The target is the bacterial integrase protein Int, possibly a single domain of it: MQFLMIISHDDSFRPTESLIENIHAWIVGMEQKGIRVYGNPLQPASDAVTVRIRNGEENIATGPFSDSKEQMCGYELIECKDLDEAVRLASKHPMAEAATIEVRPVWAQLAK

The starting binder is a nanobody, numbered sequentially along its chain: EVQLVESGGGLVQAGGSLRLSCVASGIDYDLENVAWYRQPPGNERDWVATIMGDEPYYADSVKGRFTVSRDNAKNTLYLQMNSLEPEDTATYYCWDYGKSIWGQGTLVTVSS

Predicted starting complex, target first:
Amino acid sequence: MQFLMIISHDDSFRPTESLIENIHAWIVGMEQKGIRVYGNPLQPASDAVTVRIRNGEENIATGPFSDSKEQMCGYELIECKDLDEAVRLASKHPMAEAATIEVRPVWAQLAK
Amino acid sequence: EVQLVESGGGLVQAGGSLRLSCVASGIDYDLENVAWYRQPPGNERDWVATIMGDEPYYADSVKGRFTVSRDNAKNTLYLQMNSLEPEDTATYYCWDYGKSIWGQGTLVTVSS
């Protein structure tokens, strides 16, 4: 089953070199086990553009669509047995302690 | 097809310097998710250095001795290695951790 790890942080987040090293260690380890499918860091939420179409009209706005204090900063797509395993794997990612990870199951028919 | 090609490795005495290059080829490729790794003989691959945005990050073992830089016009990532030690002996790779693309590596041997 595939799961999306949605990684978010607030404005107080400051990455350290130790955190970066530990994230790379998680990535290499998960790649070697065939668990990590792919993932990327994202540019700051201030670089986002939000697109909506309402009543046939485009509503295009600078910034993220959510006013949440935590904004998405990266993602990891993983392949594992079930949600319990996905949560356990996400708990070992350094961003689980430094920030926040949401684990969302992917529908198998749409994962192509 | 995207390819990463490392160069600049060789034999150097302790205290010496080398400059490694990682050239990316392919249509519309960028180096945003490309990092330097190394694999010492008989060991696993270890993270060395990354640029995120315009900020460089280094593993503790190379901090102050290595400098990572990027020239987007030449589609090239560089690693300037100074004050080399025998412990720096390894095959050096660049890796696109977003697309999971490894280069073939360039061997650096530091003699005492």

All structures and binding outcomes described here come from computation, not from measurement.

## Mutant 1: N33Q

The binder's Asn33, in CDR1, hydrogen-bonds to the target's Asn40 and rests against Pro41. With N33Q, the binder's predicted hold on the target loosens. The mutant cannot be placed reliably, so its contacts are unknown. Glutamine keeps the amide but carries it one carbon farther out, which may overshoot a closely spaced partner. Asn33 stays.

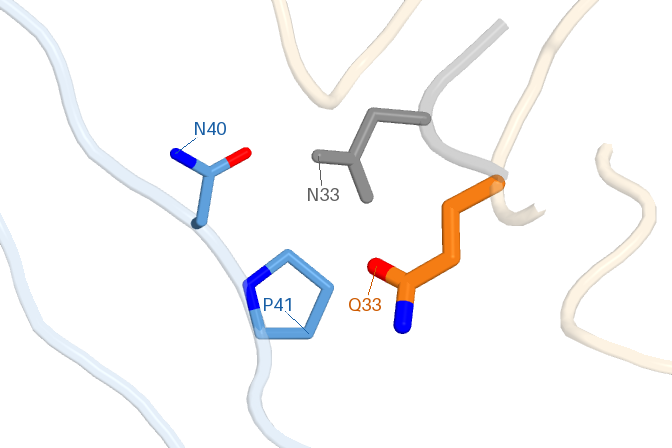
N33Q laid onto the parent's pose near target Asn40 and Pro41, with the old side chain gray, the new one orange and target residues blue. Each close-up shows one of several predicted models, with close polar atoms joined by dashes; the text counts only contacts that most of the models share.

## Mutant 2: Y58N

Tyr58, in the binder's CDR2, hydrogen-bonds through its backbone to the target's Glu17. The modeled replacement, Y58N, appears to leave binding about the same. Asparagine makes the same bond, as one would expect of a main-chain interaction, so the ring probably contributes little. The parent sequence keeps Tyr58.

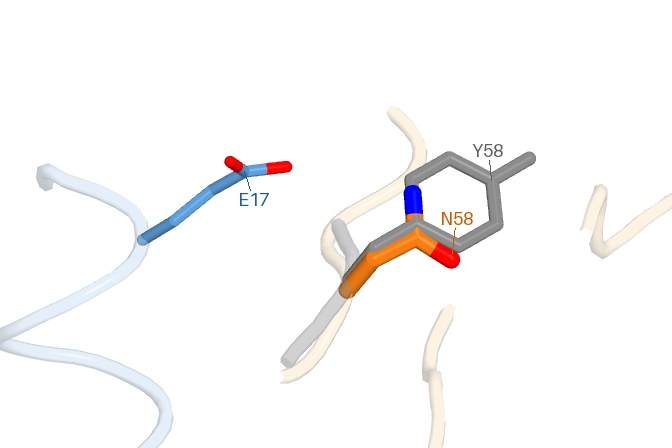
Y58N beside target Glu17.

## Mutant 3: S100Y

The binder's Ser100, in CDR3, forms a hydrogen bond with Glu31 on the target's helix. Following S100Y, the target is expected to be bound far worse than by the parent sequence. No dependable pose emerges. Tyrosine also has a hydroxyl, but it sits at the end of a bulky ring that may not fit where serine does. Ser100 is retained.

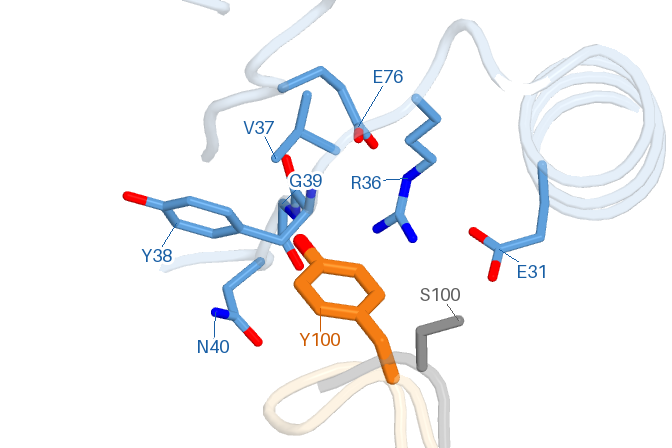
S100Y laid onto the parent's pose, near target Glu31, Glu76 and the stretch from Arg36 to Asn40.

## Mutant 4: D28G

Asp28, in the binder's CDR1, has no lasting contact with the target. Following D28G, predicted binding is enhanced. Glycine makes no steady contact either. A close approach of like charges, binder Asp60 and target Glu21, disappears, but it also disappeared with Y58N to no benefit. The contacts therefore do not explain the gain. Gly28 enters the parent sequence.

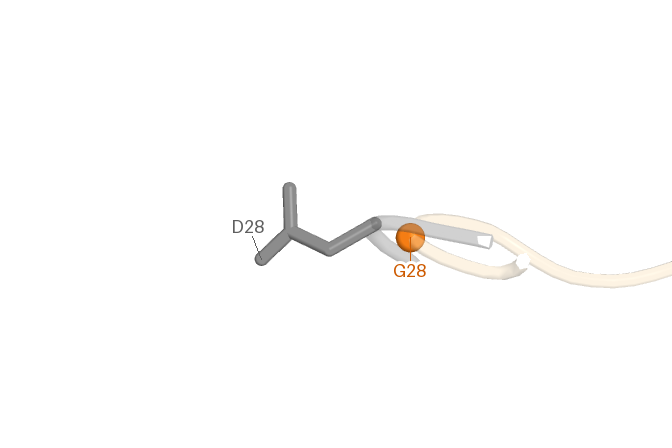
D28G, with no target residue close enough to be drawn.

## Mutant 5: K99G

The binder's Lys99, in CDR3, does not engage the target consistently. With K99G, the computed hold on the target loosens greatly. Gly99 only grazes the target's Tyr38, while binder Tyr97 gains packing against target Ile27. Neither change accounts for such a loss. Glycine might alter the loop's preferred shape in this sequence, but that is conjecture. The replacement is not carried into the next mutant.

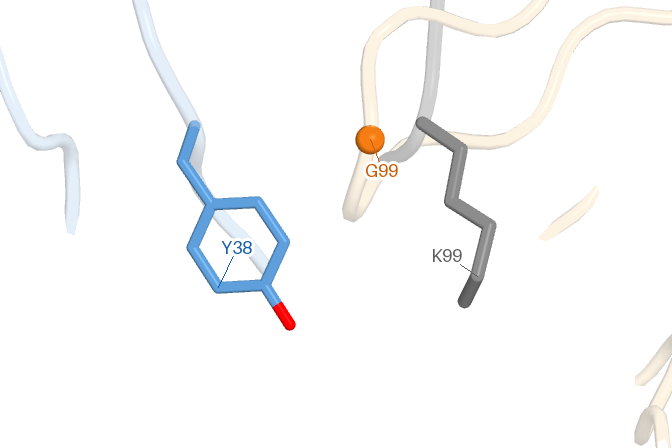
K99G near target Tyr38.

## Mutant 6: Y97W

Tyr97, in the binder's CDR3, packs against the target's His24 and Pro41, and its backbone hydrogen-bonds to Arg36. Modeling Y97W suggests that it enhances binding. Tryptophan preserves these contacts and also lies against target Ile27. Its larger, more hydrophobic ring system probably fills the space between the helix and the neighboring strand more completely. Trp97 joins the parent sequence.

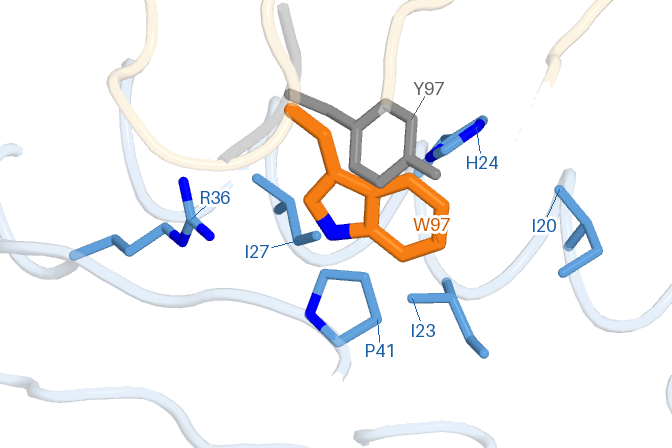
Y97W among target Ile20, Ile23, His24, Ile27, Arg36 and Pro41.

## Mutant 7: P56T

The binder's Pro56, in CDR2, just brushes the target's Glu17. Following P56T, the target is predicted to be bound better than by the parent sequence. Threonine has no steady target contact, so any benefit seems indirect. Proline restricts the backbone, and removing it may let the adjacent binder Tyr57 settle more comfortably. Thr56 is carried forward.

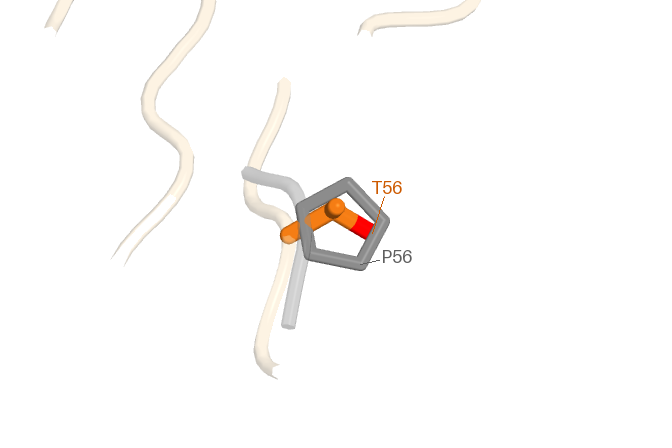
P56T, with no target residue near enough to be shown.

## Mutant 8: A35M, Y57F and S100P

This mutant combines A35M in CDR1, Y57F in CDR2 and S100P in CDR3. In the parent sequence, Ala35 skims the target's His24, Tyr57 lies against Pro15, Glu17 and Ile20, and Ser100 rests on Glu31. Following the three replacements, predicted binding is sharply reduced.

Met35 now presses on target His24, while binder Trp95 loses its contact with that histidine. Phe57 no longer reaches target Pro15, and Pro100 stays on Glu31. Elsewhere, binder Tyr37 gains packing on target Val28, and binder Gly98 gains backbone hydrogen bonds to target Gly39 and Asn40. Methionine may crowd the histidine, or proline may strain CDR3, but the effects cannot be separated. The parent sequence is unchanged.

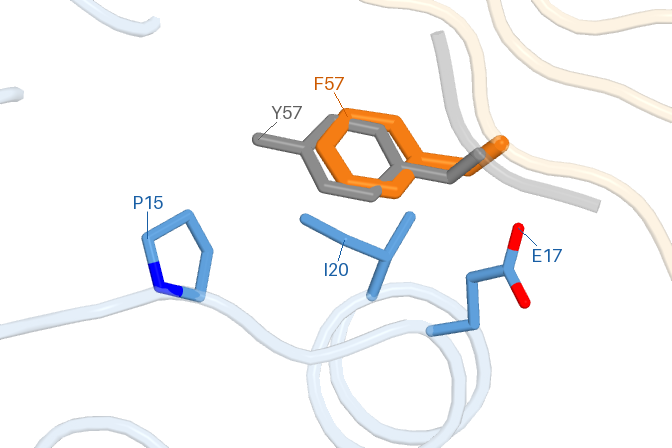
Y57F with target Pro15, Glu17 and Ile20.

## Mutant 9: W97D

In the current parent sequence, Trp97 covers the target's Ile23, His24, Ile27 and Pro41 and makes a backbone hydrogen bond to Arg36. With W97D, the binder's modeled grip weakens greatly. Aspartate forms a salt bridge with target Arg36 but gives up all of that packing. Other binder residues shift too: Tyr37 gains contacts with the target's helix, while Trp47, Thr50 and Trp95 lose some. A salt bridge seems a poor exchange for covering a largely nonpolar patch. Trp97 stays.

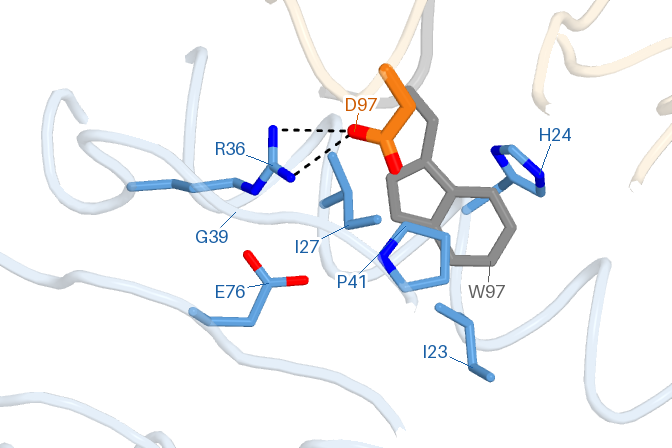
W97D with target residues including Ile23, His24, Ile27, Arg36 and Pro41.

## Mutant 10: D30R, Y57F and K99G

Here D30R in CDR1 accompanies Y57F and K99G. The binder's Asp30 has no persistent target contact, Tyr57 sits on target Pro15, Glu17 and Ile20, and Lys99 by now packs against target Tyr38. Modeled together, the replacements appear to enhance binding.

Arg30 makes no steady contact, Phe57 keeps the tyrosine's partners, and Gly99 lightly touches target Glu31, Arg36 and Tyr38. Exchanging an acid for a base might suit this glutamate-rich surface, but no single replacement can be credited. Notice that K99G alone was strongly unfavorable in an earlier parent sequence, so its effect may depend on its surroundings. All three are carried forward.

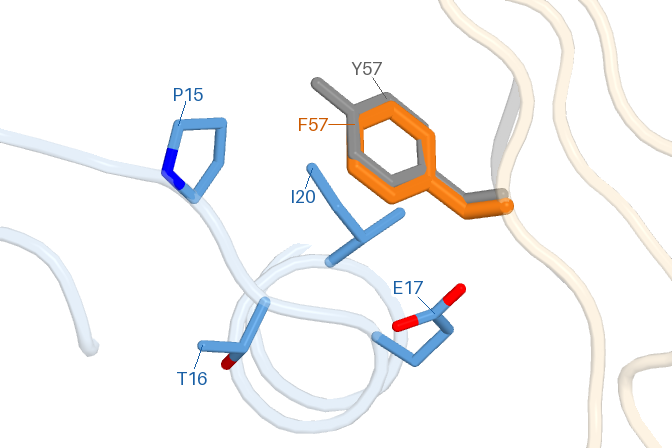
Y57F with target Pro15, Thr16, Glu17 and Ile20.

## Mutant 11: Y58D

The binder's Tyr58 now makes only glancing contact with the target's Glu17. Following Y58D, the target is expected to be bound about as well as by the parent sequence. Aspartate touches Glu17 just as lightly, with no evident penalty for the like charge. Together with Y58N, this suggests that the side chain lies outside the working interface. Tyr58 remains.

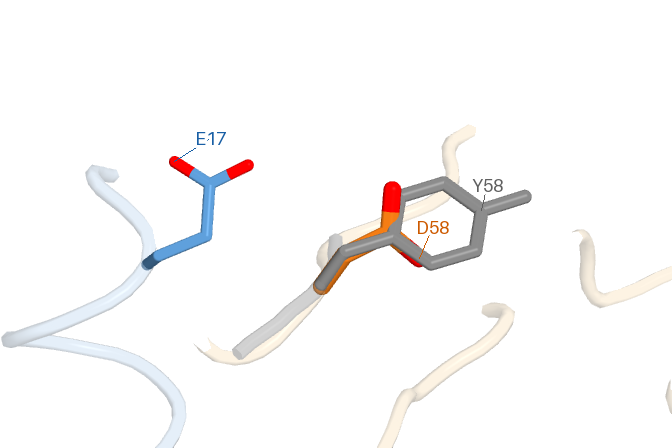
Y58D beside target Glu17.

## Mutant 12: G99R

The binder's Gly99 lies at the fringe of the target's Glu31, Arg36 and Tyr38. Following G99R, computed binding is reduced. Arginine packs against target Tyr38, much as lysine did, but the light contacts with Glu31 and Arg36 are gone. A long side chain may disturb how this version of CDR3 sits, although the earlier K99G result rules out a general preference for glycine. Gly99 is kept.

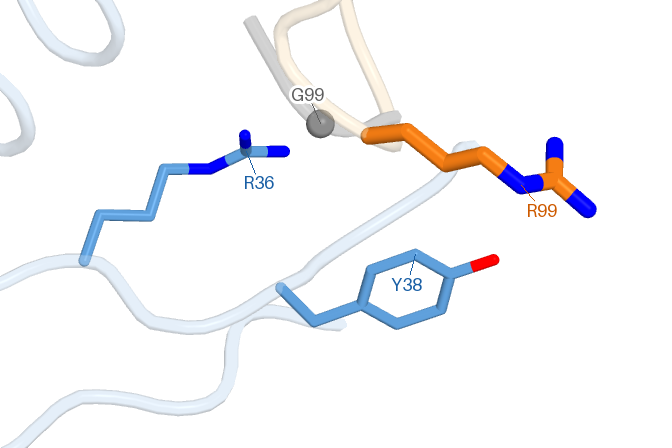
G99R near target Arg36 and Tyr38.

## Mutant 13: A35N, T50V and F57K

A35N in CDR1 comes with T50V and F57K in CDR2. The binder's Ala35 is in faint contact with target His24, Thr50 hydrogen-bonds to that histidine and packs on Ile20, and Phe57 covers Pro15, Glu17 and Ile20. With these replacements, the predicted hold on the target loosens drastically.

No trustworthy pose is found. Valine lacks threonine's hydroxyl, lysine trades a flat ring for a flexible charged chain, and asparagine adds polar bulk near target His24. Any of these could contribute, and none is adopted.

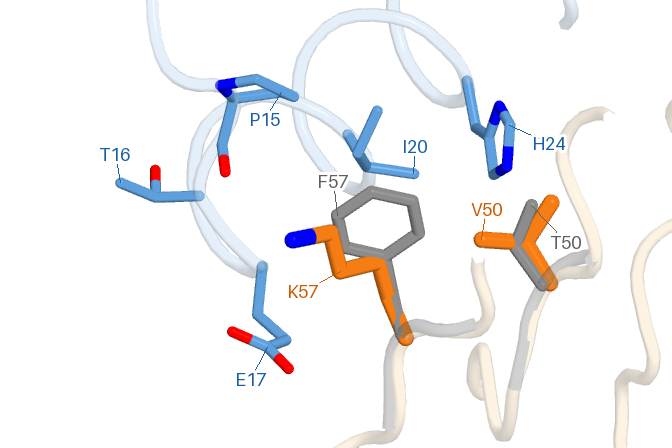
F57K and T50V laid onto the parent's pose, with target Pro15, Thr16, Glu17, Ile20 and His24.

## Mutant 14: G98L

Gly98, in the binder's CDR3, uses its backbone to hydrogen-bond to the target's Arg36 and to the backbone of Gly39. In the model, G98L appears to impair binding severely. Leucine keeps the Gly39 bond and packs on target Tyr38 and Asn40, but the Arg36 bond is lost. Binder Trp95 also leaves target Val28, while binder Tyr37 and Trp47 gain helix contacts. Making room for a side chain probably displaces a loop that needs to lie close to the target's strand. Gly98 stays.

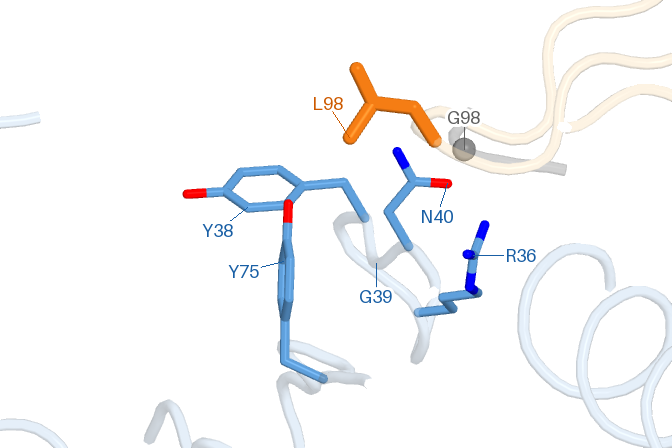
G98L with target Arg36, Tyr38, Gly39, Asn40 and Tyr75.

## Mutant 15: W97Y

The binder's Trp97 still spans target Ile23, His24, Ile27 and Pro41, with its backbone bonded to Arg36. Following W97Y, the target is predicted to be bound worse than by the parent sequence. Tyrosine retains all these partners and also reaches target Gly39 and Asn40. Touching more residues need not mean fitting better: as Y97W suggested, the broader tryptophan ring probably suits this patch more closely. Trp97 is retained.

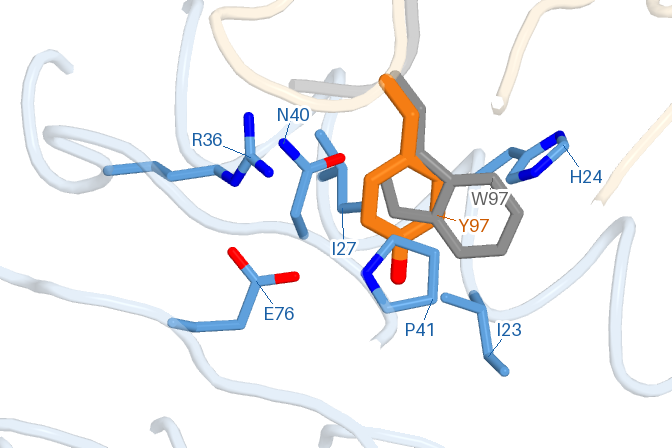
W97Y with target Ile23, His24, Ile27, Arg36, Asn40, Pro41 and Glu76.

## Mutant 16: F57Y, W97Y and G99K

F57Y, W97Y and G99K restore three of the binder's starting residues. In the parent sequence, Phe57 rests on target Pro15, Glu17 and Ile20, Trp97 occupies its patch between helix and strand, and Gly99 grazes target Glu31, Arg36 and Tyr38. Following the combination, predicted binding is reduced.

Tyr57 keeps the same partners, Lys99 packs on target Tyr38, and Tyr97 repeats its contacts from the previous mutant while adding a hydrogen bond to target Glu76. W97Y was unfavorable alone and could explain the loss, leaving the other two effects unresolved. The parent sequence stands.

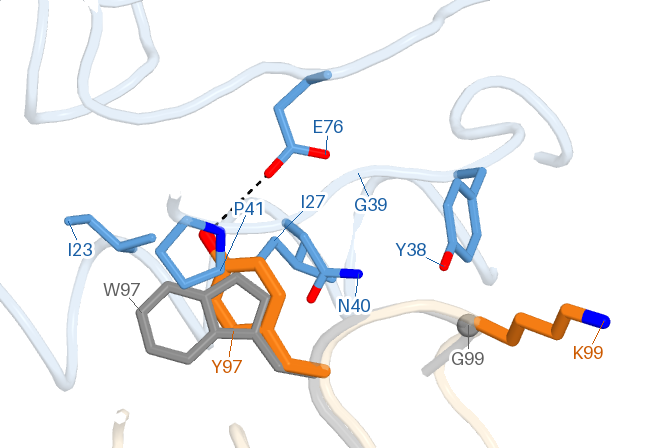
W97Y and G99K with target Ile23, Ile27, Glu76 and the stretch from Tyr38 to Pro41.

## What this target wants from a binder

The best design overall is mutant 10, which carries D28G, D30R, P56T, Y57F, Y97W and K99G. It has a confidently modeled interface and is predicted to bind far better than the starting nanobody.

Its sequence is: EVQLVESGGGLVQAGGSLRLSCVASGIGYRLENVAWYRQPPGNERDWVATIMGDETFYADSVKGRFTVSRDNAKNTLYLQMNSLEPEDTATYYCWDWGGSIWGQGTLVTVSS

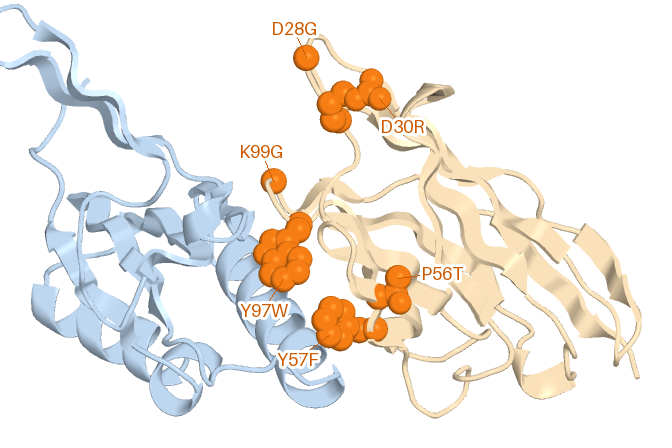
The final complex, with the target pale blue, the binder pale orange and side chains that differ from the start as orange spheres.

The predictions favor aromatic cover along the target's helix from Glu17 to Glu31. Tryptophan at binder position 97, lying on target Ile23, His24, Ile27 and Pro41, is the best-supported choice, ahead of tyrosine and far ahead of aspartate. The binder's Phe57 covers target Pro15, Glu17 and Ile20, though tyrosine makes the same contacts. Binder Trp47, Trp95 and Trp102 also pack on the helix, Met52 meets target Pro41, and Lys63 forms a salt bridge with target Glu17, but these five were never varied.

Around the rings, the predictions favor compact binder residues: Gly98 for backbone bonds to target Arg36 and Gly39, Asn33 against Pro41, and Ser100 beside Glu31. Thr50 hydrogen-bonds to target His24 and Ala35 lies near it, although neither was changed alone. Binder position 58 tolerates the replacements tried, position 99 seems to depend on context, and Gly28 and Thr56 help without steady target contact.

The models argue against added bulk at binder positions 33, 98 and 100, and against trading the ring at 97 for a charge. A new hydrogen bond or salt bridge does not appear to repay poorer packing on this target.